# Side-chain changes in a minibinder for a HotDog ACOT-type protein

The target is a bacterial HotDog ACOT-type domain-containing protein.

Target sequence: MPEPLSPKPPRLSEVHTTELVLPNDTNPLGNMLGGRVLYLIDIAGSMAAIRHAERVCVTASIERVDFLRPVRVGQALILHARPTWAGRTSVAVDVDVFSEDLATGSRSHTCSASLTFVALGPDGRPAPVPPVVPETDDERRRYEAAERRAQERRAAKGEA

Starting binder sequence: MERFTFPVEYFYYELIIETKDGDPQGYRVKIHLHEGPPPDPDKYDADSVLAAAAGLSDNLRELVEFFVYLSRRLADVLARR

The two are predicted to dock like this:
Amino acid sequence: MPEPLSPKPPRLSEVHTTELVLPNDTNPLGNMLGGRVLYLIDIAGSMAAIRHAERVCVTASIERVDFLRPVRVGQALILHARPTWAGRTSVAVDVDVFSEDLATGSRSHTCSASLTFVALGPDGRPAPVPPVVPETDDERRRYEAAERRAQERRAAKGEA
Amino acid sequence: MERFTFPVEYFYYELIIETKDGDPQGYRVKIHLHEGPPPDPDKYDADSVLAAAAGLSDNLRELVEFFVYLSRRLADVLARR
Repeated sequence: MPEPLSPKPPRLSEVHTTELVLPNDTNPLGNMLGGRVLYLIDIAGSMAAIRHAERVCVTASIERVDFLRPVRVGQALILHARPTWAGRTSVAVDVDVFSEDLATGSRSHTCSASLTFVALGPDGRPAPVPPVVPETDDERRRYEAAERRAQERRAAKGEA
Repeated sequence: MERFTFPVEYFYYELIIETKDGDPQGYRVKIHLHEGPPPDPDKYDADSVLAAAAGLSDNLRELVEFFVYLSRRLADVLARR
């Protein structure tokens, strides 16, 4: 029997990134492009997934990205990523995104994203990942929400 | 609602962009990886997908460019195995 993978709490795999918003990241009005924000979200999320799975991961889904507020050139974009739930070969990750006015330290929550990654083995096929073990009430809530989304996705796929 | 697909070997990515009523800049983006061929393949490479996006606003085109980037990243990962 293969050895079972030991569960890991989200805190072991958290990713925090900070990026300065530069003119090349924005439209002519100085607002950061949504595709550029998604790119940074995917990078932060994939790093959290890789830390959890200890394997190469690929993006399986990106859902629930609501762009609430524009991010301006010259602000910092702050991303917090953590795993929330794991299936057999998949890792769910939440990414929260904030903008910061560097002169004042004022922060605004600009969007949240829910992603799913699939871990790959050396043959390029899905490979097992450790379970997530939540430690806080917030982590339990995120775990339950991600599990529900995964169950809904399975049901939709199985009906095809 | 805008929908795009991009095949990568035995998979395809699907991009769905939904505008939000009452929010002038609000978009909901959904990206999913599926096994097997796309059900209605009409775009098969980056140029075809970007051409189909040409009539979209700049913001929506940038989302499609991210989608192309993501699809190419999967192709690169699979090519290394």

Every structure and outcome here comes from computation rather than measurement.

## 1. Y27R, H32W and L33F

This candidate carries Y27R, H32W and L33F in the binder's third strand, and the predicted verdict is much weaker binding. In the starting design, binder L33 forms a backbone hydrogen bond with target A60, H32 hydrogen-bonds to target E63, and Y27 only grazes the surface. The variant cannot be placed reliably. Larger rings may crowd the paired strands, but no single change can be blamed.

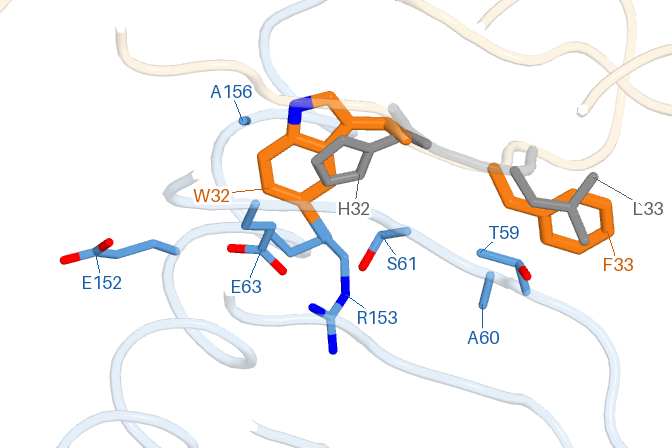
H32W and L33F near target A60, S61 and E63, with old side chains gray, new ones orange and target residues blue. Throughout, dashed lines are the polar contacts of just the one model drawn; the text follows the consensus of the predictions, so the two can differ.

## 2. L63I, L70R and R81N

Introduced into the starting design, L63I, L70R and R81N produce a loss in predicted binding. Originally, L63 and L70 in the binder's second helix rest against target G34, L38 and T59, while terminal R81 meets target D123 and G124. The new arrangement is uncertain, though putting a charge in place of a packed leucine is one plausible cost.

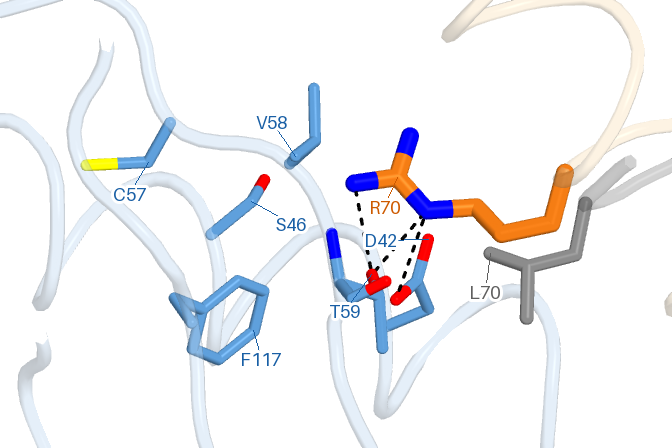
L70R among target D42, S46, V58 and T59.

## 3. F6L and G26R

The F6L and G26R changes help predicted binding, making this candidate the current lead. Neither position, in the binder's first strand and a loop respectively, holds a steady target contact before or after. The contacts do not explain the gain.

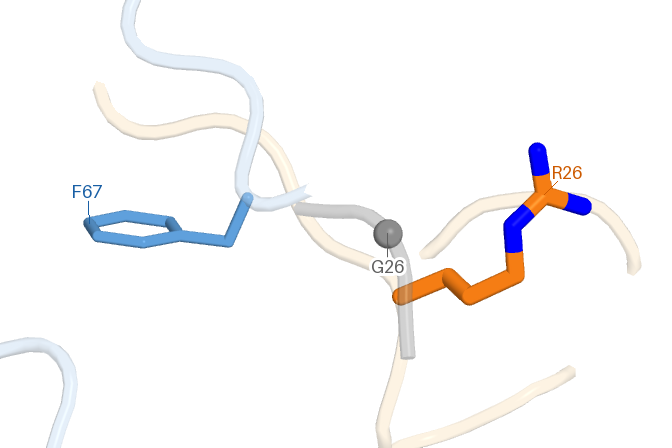
G26R with target F67.

## 4. N59F

The change is N59F, in the second helix, and the computed verdict is weaker binding. Asparagine hydrogen-bonds to the backbone of target G34, whereas phenylalanine lies against target G34 and F67. Packing apparently fails to repay the lost polar bond, and the lead keeps N59.

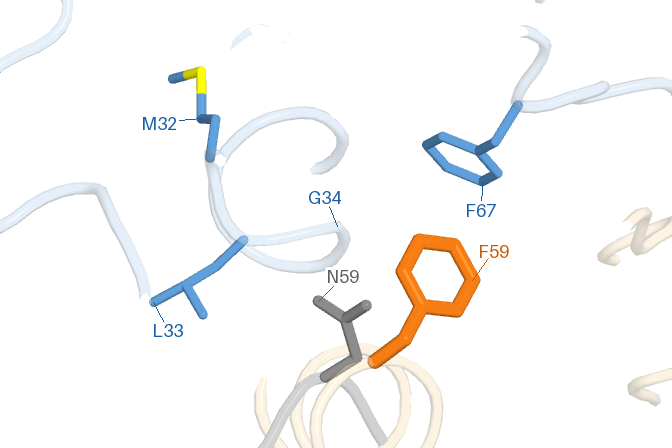
N59F beside target G34 and F67.

## 5. Y27W, N59M and V77L

Added to the current lead, Y27W, N59M and V77L produce a large loss in predicted binding. Binder position 27 shifts from target F67 to R64, and position 77 keeps target V56 but loses V58. Methionine at 59 gives up the hydrogen bond to target G34, echoing N59F, although any of these changes could contribute.

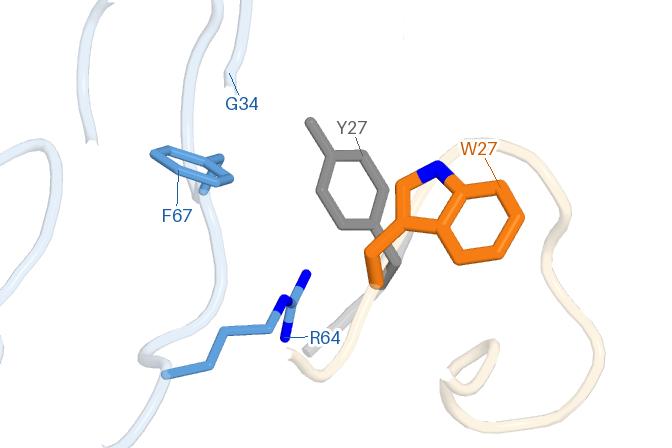
Y27W with target G34, R64 and F67.

## 6. I31L

The I31L change is about neutral for predicted binding and is not kept. Both residues pack against target I62 and pair with its backbone, which suggests that this third-strand position tolerates a similarly sized hydrophobic side chain.

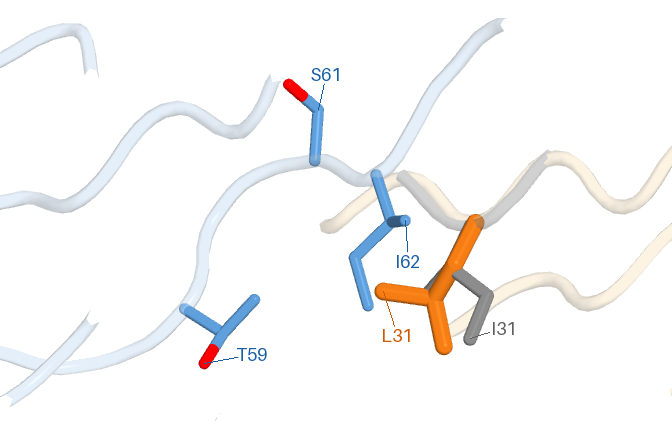
I31L beside target T59, S61 and I62.

## 7. I31W, H32Y and N59F

For I31W, H32Y and N59F together, the predicted verdict is far weaker binding. In the lead, I31 and H32 lie along target S61 to E63, but the variant has no dependable placement. N59F is already unfavorable alone, and bulky rings on the strand may add to the cost.

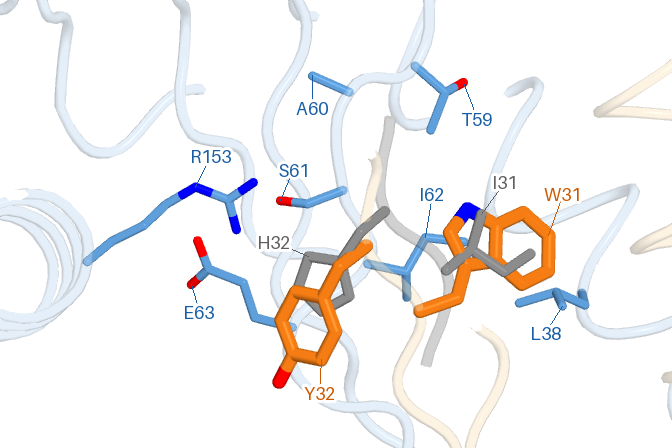
I31W and H32Y near target S61, I62 and E63.

## 8. D58M, V77A and R81H

Introduced into the current lead, D58M, V77A and R81H leave modelled binding about the same and are set aside. On the second helix, M58 gains packing against target N27, P28 and L33, while the small A77 hardly reaches target V58. Binder H81 adds a hydrogen bond to the backbone of target P122. Gains and losses may cancel.

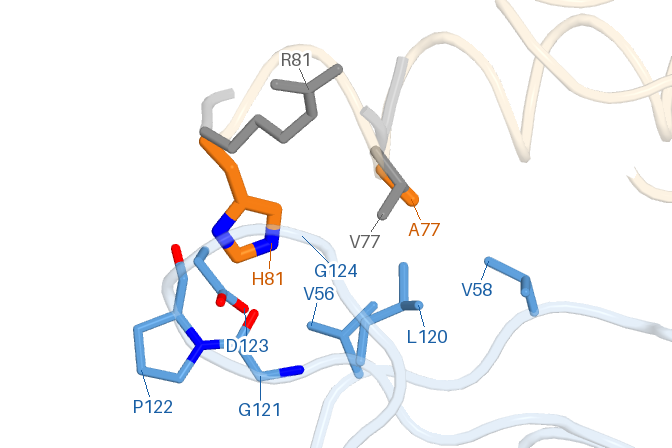
R81H and V77A with target V58, P122, D123 and G124.

## 9. R28E, Y69F and R73M

The R28E, Y69F and R73M changes hurt predicted binding. On the strand, R28E replaces a salt bridge to target D66 with neighboring negative charges. On the helix, R73M removes a salt bridge to target D42 and a hydrogen bond to target T59, while position 69 still touches target Y39. Poorer charge matching is a likely cause, though it is not isolated.

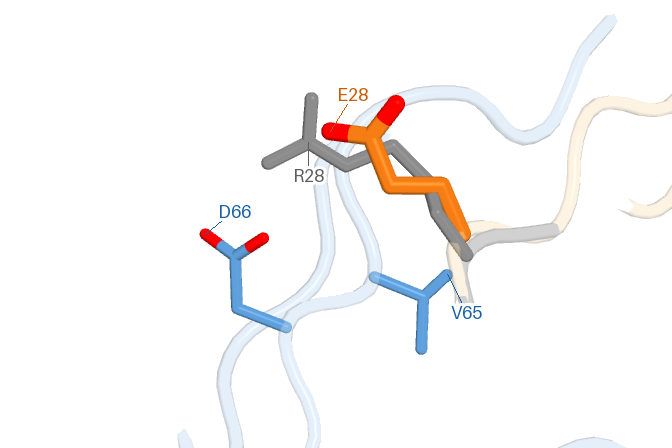
R28E near target V65 and D66.

## 10. E62S

Here the change is E62S, and the computed verdict is much stronger binding, so it joins the current lead. Glutamate on the second helix rests against target L33 and G35. Serine keeps the former contact and hydrogen-bonds to the backbone of target G35, so a short polar side chain seems to suit this close approach. Binder Y27 and V29 also gain backbone pairing with target F67 and V65.

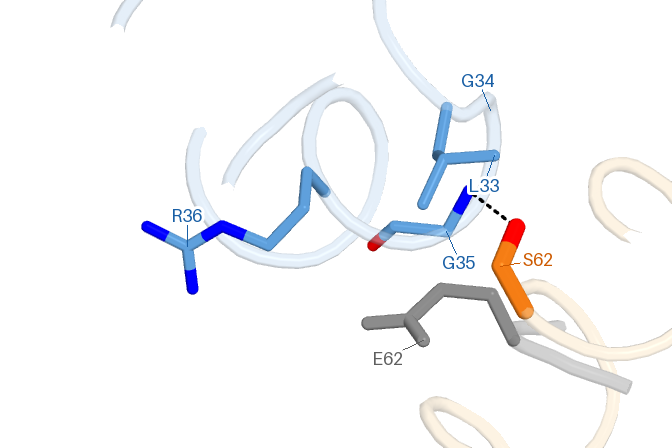
E62S beside target L33, G34 and G35.

## 11. S62A, Y69F and R80W

Applied to the new lead, S62A, Y69F and R80W produce a large drop in expected binding. Alanine still touches target L33 but lacks the hydroxyl that bonds to target G35. Binder position 69 stays against target Y39, and position 80 has no steady contact either way. The missing hydroxyl is the leading suspect, though S62A is not tested alone.

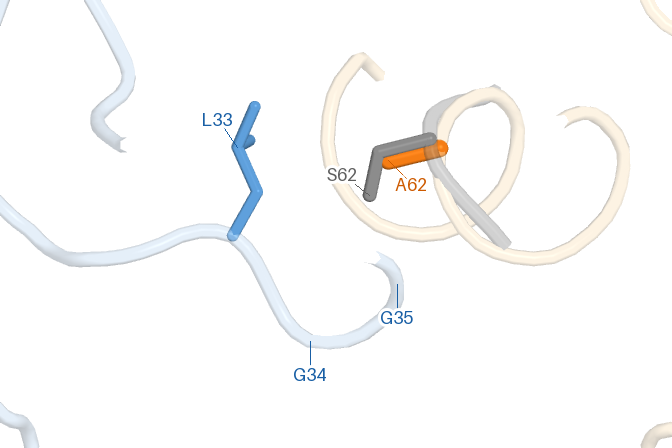
S62A with target L33, G34 and G35.

## 12. R26E, K30M and R73F

The R26E, K30M and R73F changes are roughly neutral for predicted binding and are not carried forward. Binder positions 26 and 30 go from glancing contacts to packing against target L68 and R64 respectively. R73F loses the salt bridge to target D42 and a hydrogen bond to target S46. Either these bonds matter little or the new packing compensates.

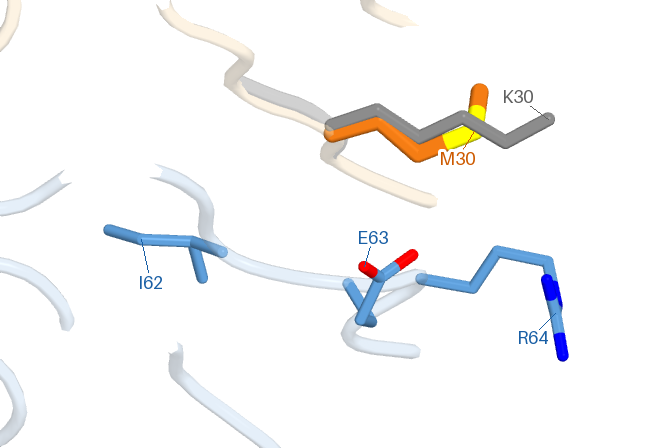
K30M near target I62, E63 and R64.

## 13. Y13Q and F66V

With Y13Q and F66V, the predicted verdict is weaker binding. Y13Q, in the second strand, loses a hydrogen bond to the backbone of target T59. On the helix, F66 spans target G35, L38, Y39, D42 and I62, and valine no longer reaches the last two. Shorter reach at either position could explain the loss.

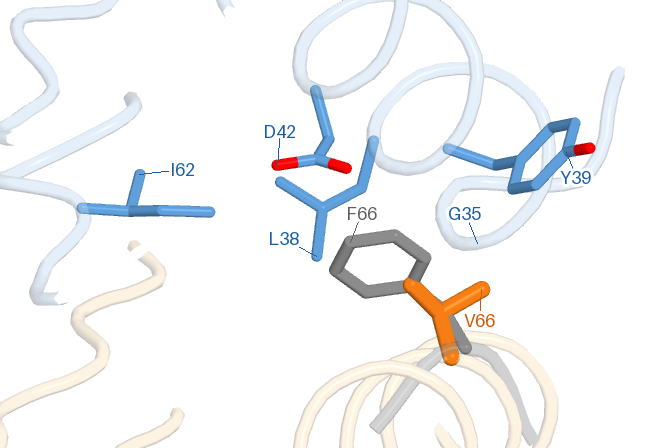
F66V among target G35, L38, Y39, D42 and I62.

## 14. S62Y

Introduced into the current lead, S62Y produces a large loss in computed binding. Tyrosine retains contact with target L33, but the hydrogen bond to target G35 disappears, as does the one from binder N59 to target G34. A hydroxyl alone is apparently not enough: the ring probably holds it too far out and disturbs the neighboring contact.

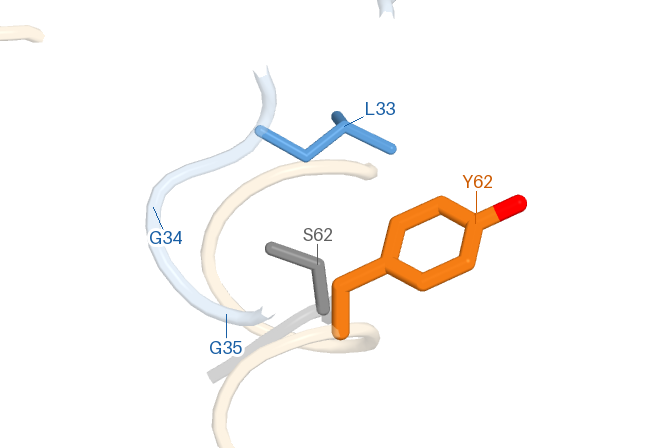
S62Y next to target L33, G34 and G35.

## 15. R28Y

The R28Y change is about neutral for predicted binding, and the lead keeps arginine. Binder R28 forms a salt bridge with target D66 but also sits near the positive target R64. Tyrosine packs against both, perhaps breaking even by removing attraction and repulsion together.

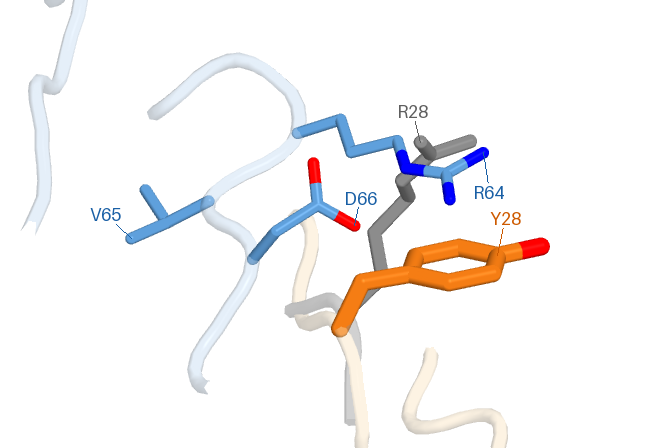
R28Y with target R64, V65 and D66.

## 16. N59Q

The change is N59Q, and the predicted verdict is stronger binding, so it enters the current lead. Glutamine preserves the hydrogen bond to the backbone of target G34, adds one to the backbone of target M32 and packs against target L33. Unlike phenylalanine or methionine, it retains an amide, and its extra carbon probably brings more of the target's loop within reach.

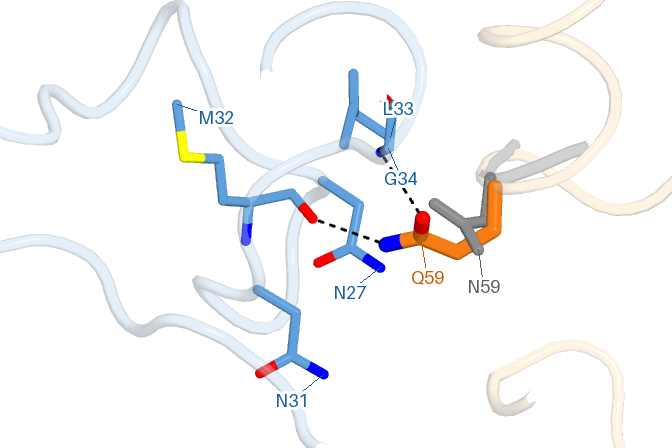
N59Q beside target M32, L33 and G34.

## 17. Y10E, K30N and L63V

The Y10E, K30N and L63V changes help predicted binding and are all kept. Binder position 30 trades packing against target R64 for a hydrogen bond to its backbone, and neighboring V29 gains backbone pairing with the same residue. Binder position 63 keeps target L38 but leaves G34, while loop position 10 has no steady contact before or after. Better strand pairing may be responsible, but the credit belongs to the set.

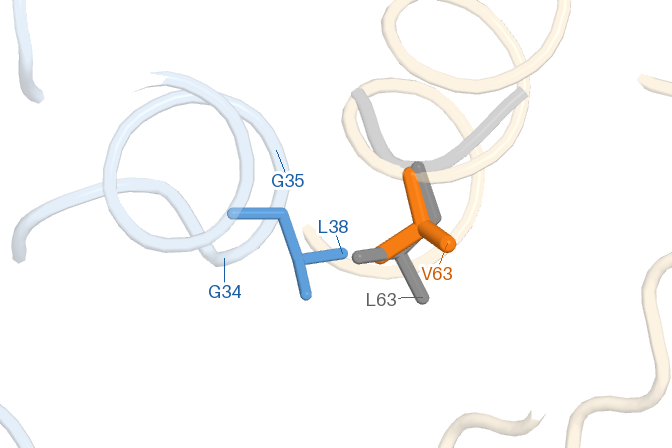
L63V near target G34, G35 and L38.

## The best design

The best candidate carries F6L, Y10E, G26R, K30N, N59Q, E62S and L63V. It has a confidently modelled interface and is predicted to bind far better than the start.

Final binder sequence: MERFTLPVEEFYYELIIETKDGDPQRYRVNIHLHEGPPPDPDKYDADSVLAAAAGLSDQLRSVVEFFVYLSRRLADVLARR

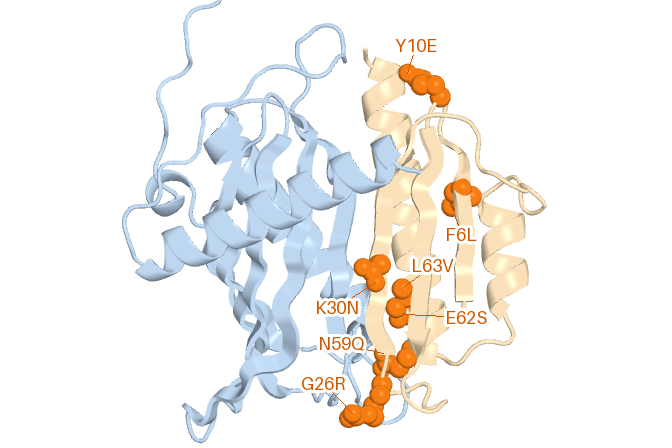
The final complex, with the target pale blue, the binder pale orange and side chains that differ from the start as orange spheres.

## What this target wants

The predictions favor a binder strand, positions 27 to 33, whose backbone pairs with the target between A60 and F67. Isoleucine or leucine suits binder position 31, and arginine or tyrosine suits 28. Combinations that put larger rings at 31 to 33, or a negative charge at 28 beside target D66, fare poorly.

On the binder's second helix, the clearest predicted preferences are for polar side chains sized to reach the target's backbone: glutamine at 59 for target M32 and G34, and serine at 62 for target G35. Hydrophobic replacements at 59 are disfavored, as are glutamate, tyrosine and probably alanine at 62.

With less certainty, since they change only together, the predictions also favor keeping the binder's aromatic Y13, which bonds to target T59, and F66, which reaches from the target's helix to its strand.